Two helical stretches, their neighboring loops and part of a long, acidic N-terminal segment make up the surface that this nanobody covers on its target, a flowering plant homolog of protein translation factor SUI1. The helices present a mix of charged and hydrophobic side chains, while the N-terminal segment sets phenylalanines and prolines among its aspartates.

The target sequence is: MPAAGSPDPFADDDALPPSSSFDPFADDAAAGADDAYVHLRVQQRNGRKTLTTVQGLSAGYNYAKVLRDLKRELCCNGTLVEDKELGNVIQLQGDHRKRVAGFLAKAGLAKTDCIKVHGF

The starting nanobody is: QLQLVESGGGLVQAGGSLRLSCTASGSSFEMGWFRQGPGKEREFVASINEYNGRIYYADSVKGRFTISRDNAKNTLYLQMNSLKSEDTAVYYCAAERFVGGGRDEEHWGKGTRVTVSS

The predicted pose of the binder on its target:
Amino acid sequence: MPAAGSPDPFADDDALPPSSSFDPFADDAAAGADDAYVHLRVQQRNGRKTLTTVQGLSAGYNYAKVLRDLKRELCCNGTLVEDKELGNVIQLQGDHRKRVAGFLAKAGLAKTDCIKVHGF
Amino acid sequence: QLQLVESGGGLVQAGGSLRLSCTASGSSFEMGWFRQGPGKEREFVASINEYNGRIYYADSVKGRFTISRDNAKNTLYLQMNSLKSEDTAVYYCAAERFVGGGRDEEHWGKGTRVTVSS
């Protein structure tokens, strides 16, 4: 999105809100996103339930906030697993790979080209 | 609805300093400052990502402005040093938050006026 326009809510000419896809931070925030790959996988655990795993986000992220917001956005259970070799891995109940990919990109946590969605 | 209330604007001499504040009524994943000078388009100033703390500055303010956040007060700050007449603008606090269903919303404050005199 080009950085143009005047989304000033006080201007009558520009009173219409921008669409939900207009994000004034998107391109600038994405410039700082980690270039390392983030891996989205599904697996079965605890019987036959499906889990989505998110692996590869940097260790210094606020994982508690990321997990809380993901659980709210996806209306699902989830937990954080700290792995010595894999780092922090987010586990979400259900197959949410596509929605998680969108979340990570919009949140500035990973570039779209660096998100690998496995198992399609 | 997320409400953003800016304060701290005013008149200041060139070379001086000013600190803007923006108090948010709720949570977001990104917050930042934009400004609009007389007859100009709104432009990005600085932002901070709430998940990883990454900070970005426009080239025109880098080294002079510092963005920061007080999580306990849910308040975003912009410390503006070495102010120039070209920094004269209405400064807007902005935030981006998720609203469910894979959607996000942008929210804007009403702005606070900064005038830098020579």
């Amino acid at each position: 999105m080009p950085a143009a326009g005047s989304p000033d809510p006080f201007a009558d000419d520009d009173a219409l809100p921008p669409s939900s896809s207009f994000d004034p931070f998107a391109d600038d925030a994405a410039a700082g996103a980690d270039d390392a790959y983030v891996h989205l996988r599904v697996q079965q655990r605890n019987g036959r339930k499906t889990l989505t795993t998110v692996q590869g986000l940097s260790a210094g992220y606020n994982y508690a906030k990321v997990l809380r917001d993901l659980k709210r956005e996806l209306c699902c259970n989830g937990t954080l697993v700290e792995d010595k070799e894999l780092g922090n891995v987010i586990q979400l109940q259900g197959d949410h790979r596509k929605r998680v990919a969108g979340f990570l990109a919009k949140a500035g946590l990973a570039k779209t080209d660096c998100i690998k969605v496995h198992g399609f | 609805q997320l409400q953003l209330v800016e304060s701290g604007g005013g008149l200041v001499q060139a070379g001086g300093s000013l600190r803007l504040s923006c108090t948010a009524s709720g949570s977001s994943f990104e917050m930042g400052w934009f400004r609009q000078g007389p007859g100009k388009e709104r432009e990005f100033v600085a932002s901070i990502n709430e998940y990883n703390g990454r900070i970005y500055y426009a080239d025109s303010v880098k080294g002079r402005f510092t963005i920061s956040r007080d999580n306990a007060k849910n308040t975003l700050y912009l410390q503006m040093n070495s102010l120039k007449s070209e920094d004269t603008a209405v400064y807007y606090c902005a935030a981006e938050r998720f609203v469910g269903g894979g959607r996000d919303e942008e929210h804007w404050g009403k702005g606070t006026r900064v005038t830098v005199s020579s």

All structures and outcomes here are computed predictions, not measurements. Residues are numbered sequentially along each chain, not by an antibody scheme. Each design is compared with the parent sequence, meaning the best one so far, and a substitution carries forward only if it improves on that parent.

Does binding survive Y51S intact? No, it is predicted to weaken sharply. In the parent sequence, the nanobody's Y51 lies against target residues K65, V66, D69, F103, A107 and L109. It also hydrogen bonds to the target's D69 and, backbone to backbone, to N62. Serine is probably too small to span this patch between the helices, and the variant has no reliably modelled position on the target.

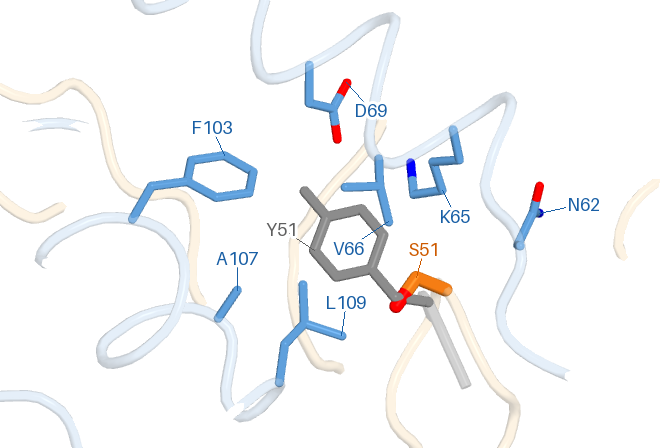
Y51S laid onto the parent's pose, with the old side chain in gray, the new one in orange and target residues, including N62, D69 and F103, in blue. These views use one predicted model apiece and draw its polar contacts as dashes; the text follows the consensus of the predictions, so the two can differ.

Assume F98I is introduced. Is binding predicted to drop? Yes, steeply. The nanobody's F98 rests against E73, F103, K106 and A107 of the target, and with isoleucine there is no convincing pose. Isoleucine is still hydrophobic, so the result suggests that the size and flat shape of the ring matter.

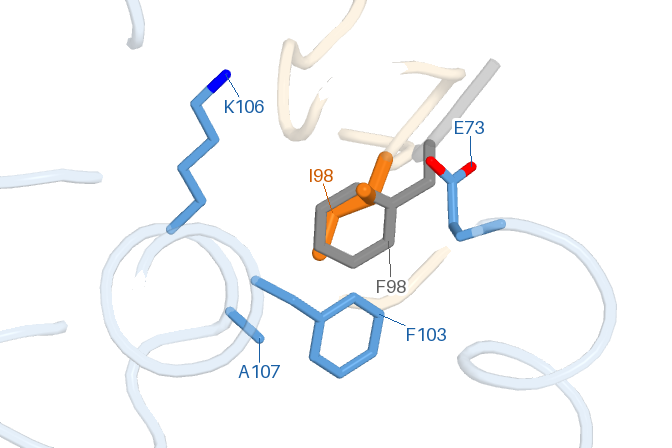
F98I laid onto the parent's pose, beside target residues E73, F103, K106 and A107.

Does the F98N variant lose affinity for the target? Yes, the predicted loss is large. Again the complex cannot be placed with confidence. A small polar amide is presumably a poor replacement for a ring that covers the target's F103 and A107, since burying an amide is costly unless it finds hydrogen bond partners.

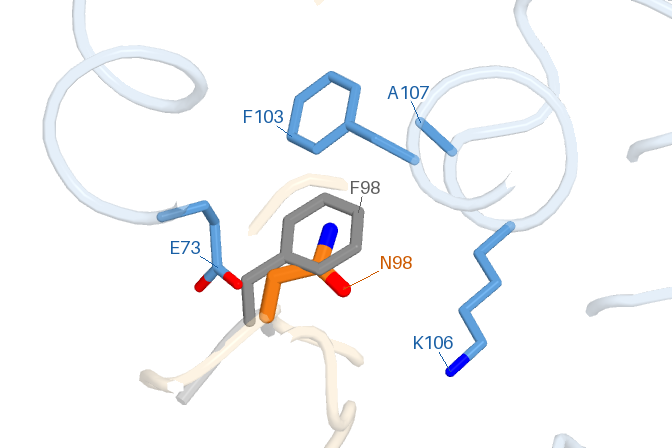
F98N overlaid on the parent's pose, with target residues E73, F103, K106 and A107.

Does binding hold up under Y51N? No, the computed binding is far weaker. Asparagine can form hydrogen bonds, but it has neither tyrosine's reach toward the target's D69 nor its broad face for V66, F103 and L109. Either shortfall could explain why no dependable pose emerges.

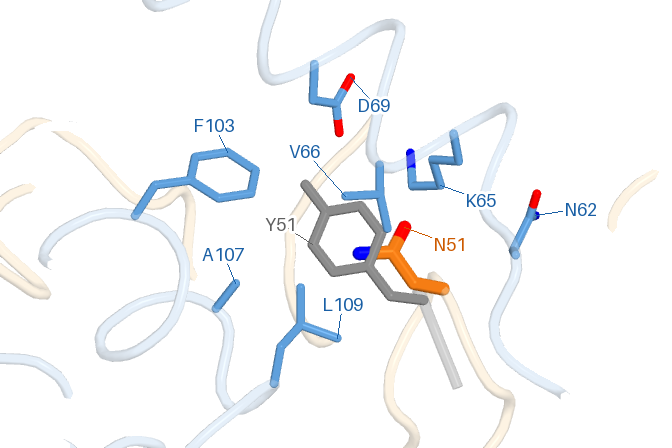
Y51N set on the parent's pose, among target residues including V66, D69, F103 and L109.

Suppose the substitution is Y51F. Is binding expected to fall? Yes, by a wide margin. Phenylalanine keeps the ring and drops only the hydroxyl, yet the binding arrangement becomes uncertain. This points to the hydrogen bond with the target's D69 as an important part of what tyrosine supplies.

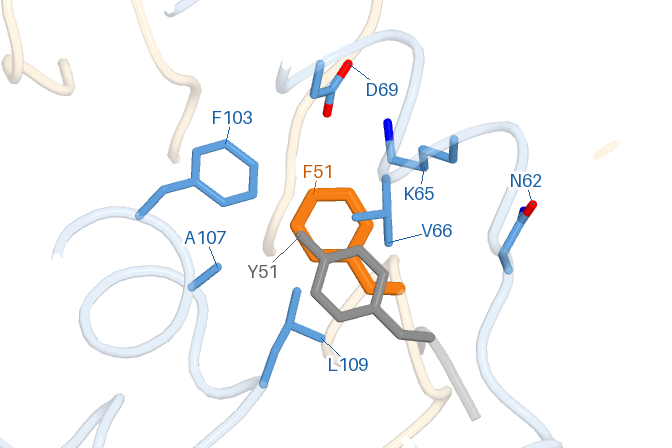
Y51F with nearby target residues, including K65, V66, D69 and F103.

Does G100H cost the nanobody affinity? Yes, predicted affinity falls. The parent's G100 makes a backbone hydrogen bond to the target's E73, whereas histidine gives up that bond and leans on the target's C75. The nanobody shifts, and its Y56 loses contact with the target's A29. A side chain here may disturb how the binding loop sits.

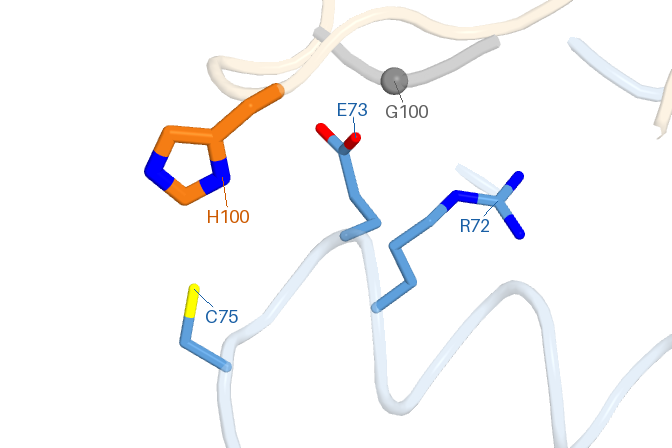
G100H beside target residues R72, E73 and C75.

Does binding come through Y51L unharmed? No, it is modelled as much weaker. Leucine might seem suited to the target's V66, F103 and L109, but it has no ring and no hydroxyl to offer D69. No trustworthy pose results, so hydrophobic bulk alone appears insufficient.

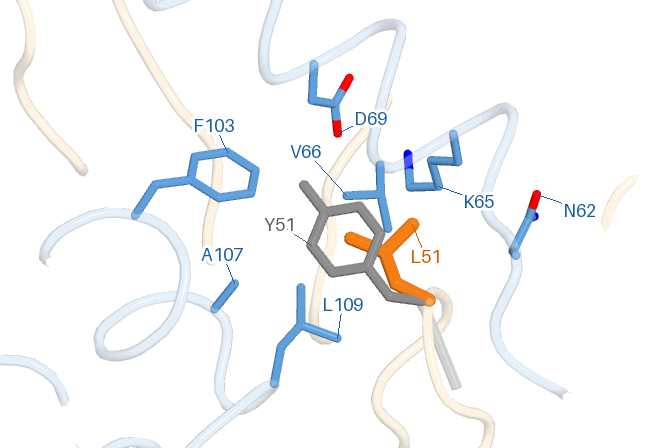
Y51L laid onto the parent's pose, with target residues including V66, D69, F103 and L109.

If S28T is introduced, is binding predicted to drop? No, it is predicted to rise, and S28T joins the parent sequence. Threonine makes the same backbone hydrogen bond to the target's K65 as serine. The differences lie elsewhere: the pose adjusts, the nanobody's E50 gains a salt bridge with K65, and its Y56 leaves the target's A29. The benefit may be indirect, with the branched threonine favoring a loop shape that brings the opposite charges together.

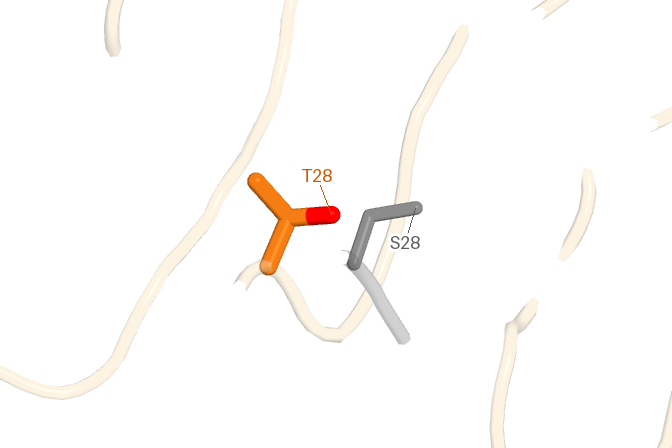
S28T in close-up, with no target residue near enough to be drawn.

Does Y51F lose affinity when added to the S28T parent? Yes, the computed loss is severe. Tyrosine has the same contacts in this parent, including the hydrogen bond to the target's D69, and phenylalanine again leaves the pose unresolved. The added salt bridge apparently cannot cover for the missing hydroxyl.

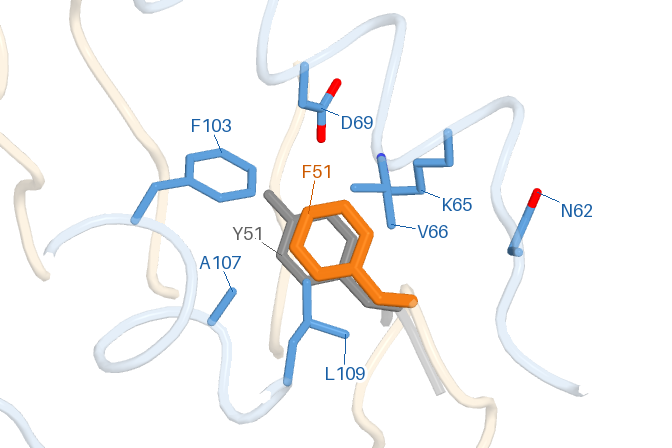
Y51F among target residues including N62, K65, D69 and F103.

Does binding survive F29M? No, it is predicted to weaken greatly. The nanobody's F29 sits against the target's A107, and methionine yields no reliable complex. That modest contact hardly explains so large an effect. One possibility is that the rigid ring also supports its own loop in a way that flexible methionine cannot.

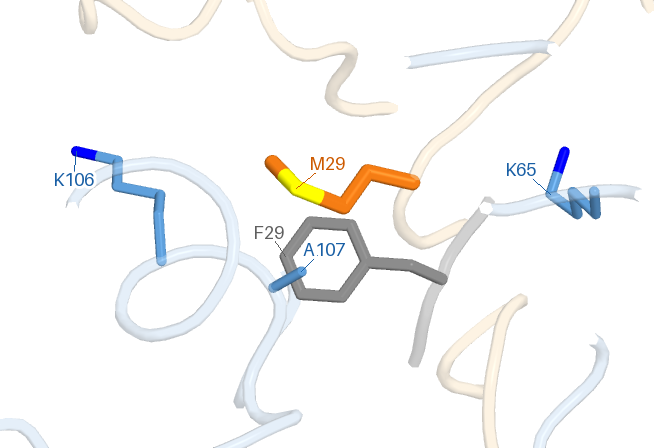
F29M with target residues K65, K106 and A107.

Assume N52F is made. Is binding expected to decline? Yes, drastically. The nanobody's N52 touches the target's Y61, and although another aromatic ring might seem a natural partner for tyrosine, the variant cannot be positioned with any certainty. Phenylalanine may be too bulky for a spot directly beside the nanobody's Y51.

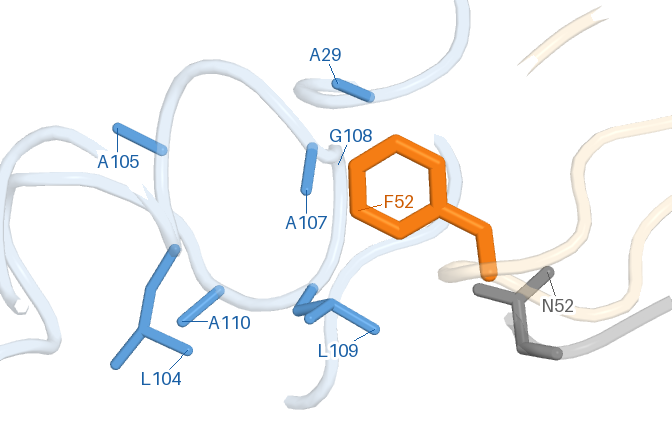
N52F overlaid on the parent's pose, with target residues including A107, G108 and L109.

Does the N52T variant lose affinity? No, it makes a large predicted gain, and the parent sequence becomes S28T/N52T. Threonine lies against the target's Y61 just as asparagine does, and the pose shifts, so the contacts alone do not explain the improvement. A compact, branched side chain with a methyl group may fit the ring better or steady the loop that carries the nanobody's Y51.

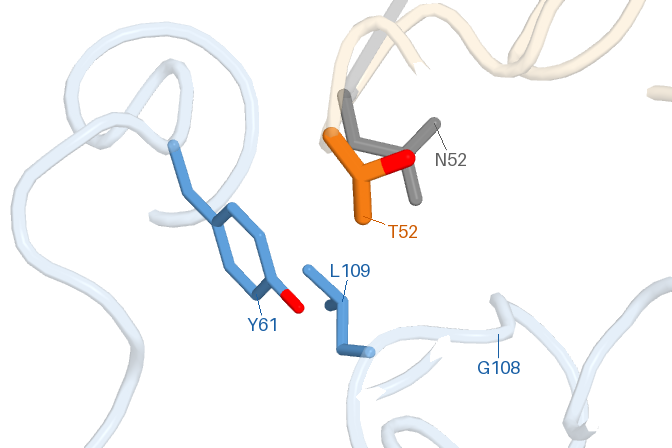
N52T beside target residues Y61, G108 and L109.

Does binding stay intact with G100K? No, it is computed to be much weaker. Like histidine, lysine exchanges the backbone hydrogen bond to the target's E73 for contact with C75. The nanobody moves, and its G102 loses a backbone hydrogen bond to the target's K106. Placing a positive charge near E73 produces no salt bridge in return.

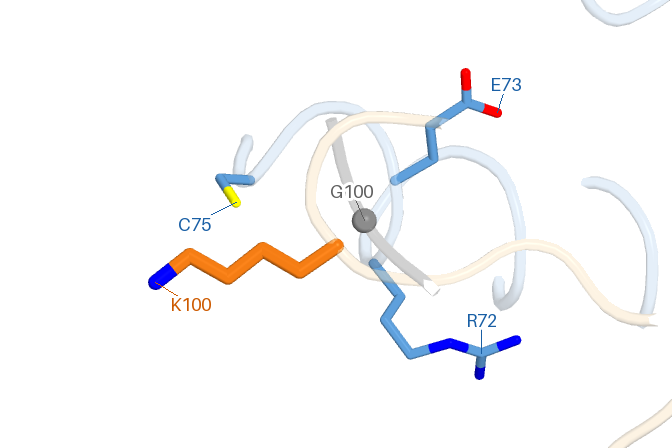
G100K with the parent laid onto the new pose, near target residues R72, E73 and C75.

Suppose Y51F is added to S28T/N52T. Is binding predicted to drop? Yes, and again heavily. The parent's tyrosine still spans the helical patch and bonds to the target's D69, while phenylalanine gives no credible pose. The same result in three backgrounds makes a good case that the hydroxyl matters.

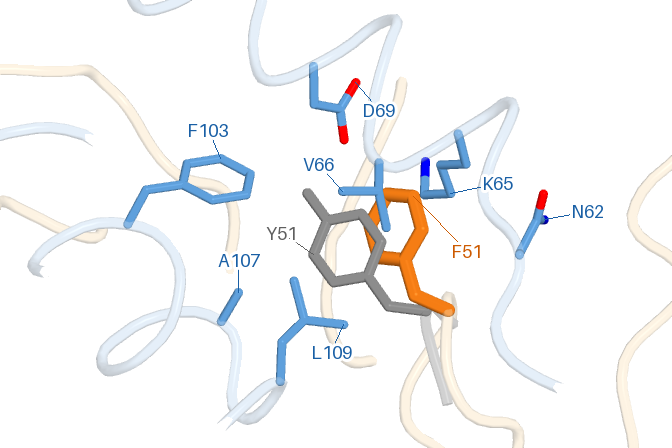
Y51F set on the parent's pose, with target residues including K65, D69, F103 and L109.

Does the G100L variant give up affinity? Yes, a great deal in the prediction. Leucine keeps the backbone hydrogen bond to the target's E73 and presses against both E73 and the target's R99. However, the pose changes, the nanobody's F98 comes away from the target's A107, and its G102 loses a backbone bond to E73. Keeping the bond at position 100 is therefore not enough. All three replacements move the nanobody, which suggests that this loop needs glycine's small size or backbone freedom.

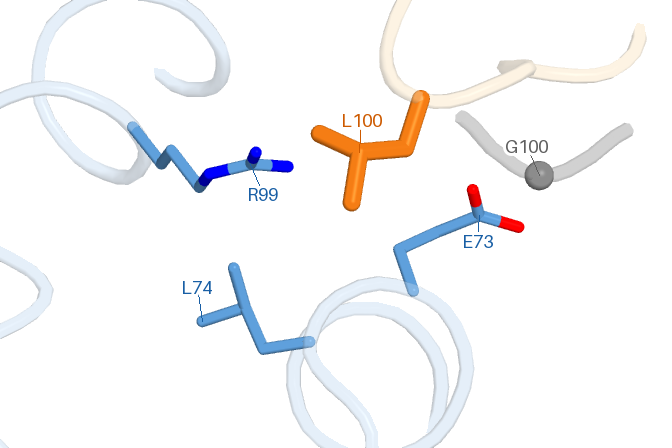
G100L with the parent laid onto the new pose, near target residues E73, L74 and R99.

Does binding withstand E96I? No, it is predicted to weaken. The nanobody's E96 lies unfavorably close to the target's D23, another negative charge, but also rests on the target's F25. Isoleucine removes the repulsion and makes no lasting contact of its own. In the altered pose, the nanobody's F34 meets the target's F22, while its A94 leaves F25 and its G102 loses the bond to the target's K106. These losses seem to outweigh the relief.

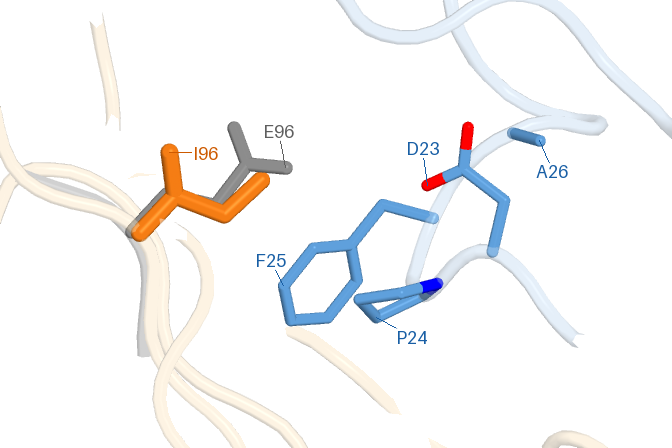
E96I beside target residues D23, P24, F25 and A26.

If E30F is introduced, is binding expected to fall? No, it is expected to stay about level, and the parent sequence keeps E30. Glutamate already touches the target's F25. Phenylalanine retains that contact and reaches the target's A29 and A107 as the pose shifts, but the wider coverage brings no clear predicted benefit.

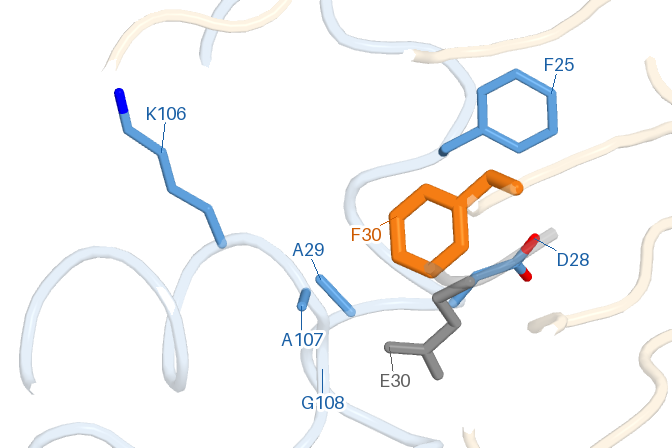
E30F with target residues including F25, A29 and A107.

Does the E96K variant lose affinity for the target? No, it gains predicted affinity, and E96K is carried forward. Lysine turns the repulsion with the target's D23 into a salt bridge, though it gives up glutamate's contact with F25. As the nanobody resettles, its R54 gains a hydrogen bond to the target's Y61, and its G102 loses backbone bonds to the target's E73 and K106. Set beside isoleucine, this suggests that the advantage comes from attracting D23, since merely removing the negative charge does not help.

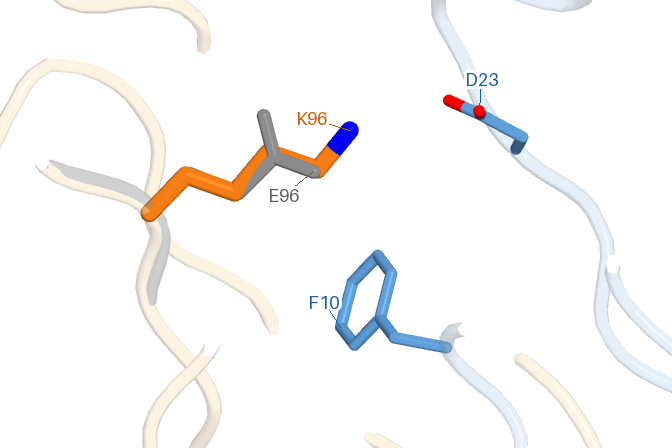
E96K with the parent laid onto the new pose, near target residues F10 and D23.

Does binding survive E106Q intact? Yes, it is predicted to be about the same, so the substitution is not kept. The nanobody's E106 has no consistent contact with the target, and glutamine settles against the target's P24. Removing a negative charge near an acidic segment is chemically reasonable, but this position seems too peripheral for it to matter.

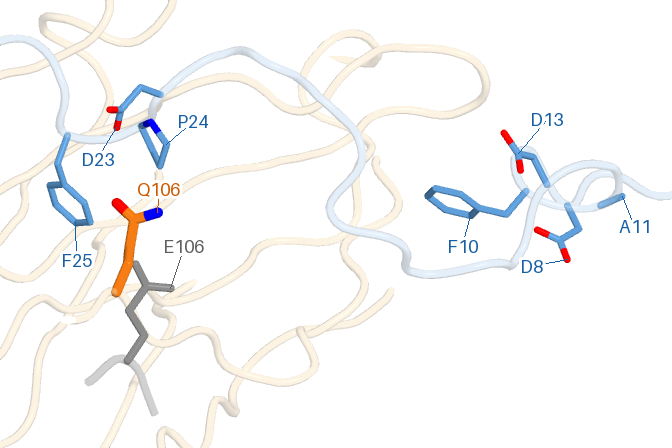
E106Q with target residues including D23, P24 and F25.

The best design in the series is S28T/N52T/E96K, with a confidently modelled interface and far better predicted binding than the starting nanobody. Its sequence is: QLQLVESGGGLVQAGGSLRLSCTASGSTFEMGWFRQGPGKEREFVASINEYTGRIYYADSVKGRFTISRDNAKNTLYLQMNSLKSEDTAVYYCAAKRFVGGGRDEEHWGKGTRVTVSS

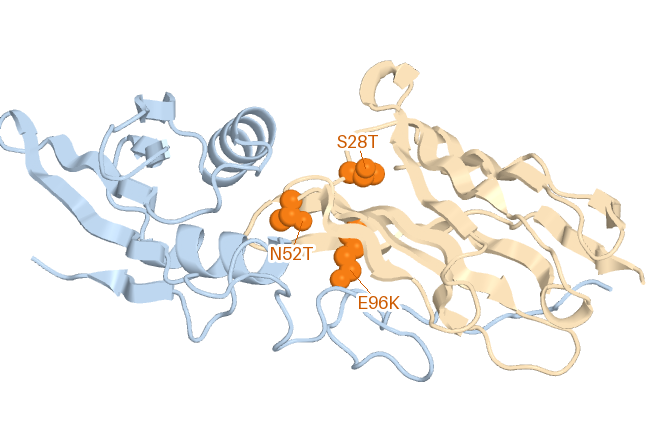
The whole final complex, with the target in pale blue, the nanobody in pale orange and the side chains of S28T/N52T/E96K as orange spheres.

For this target, the predictions favor a binder that sets aromatic rings against the helices. Position 51 calls for tyrosine, whose ring covers the target's V66, F103, A107 and L109 and whose hydroxyl can reach D69. Phenylalanine is preferred at binder position 98, over the target's F103 and its neighbors, and at position 29, against A107. Every replacement tried at these three positions sharply lowers predicted binding, even the conservative ones.

Around that core, the predictions favor threonine at binder positions 28 and 52, glycine at 100 beside the target's E73, and lysine at 96 opposite D23. That lysine extends a pattern of complementary charges, in which the binder's E50 and D104 pair with the target's K65 and K106. The changes to avoid are a bulky ring at binder position 52, a large side chain at 100 and a plainly hydrophobic one such as isoleucine at 96. Positions 30 and 106 tolerate the substitutions tried, but the extra contact there brings no predicted gain.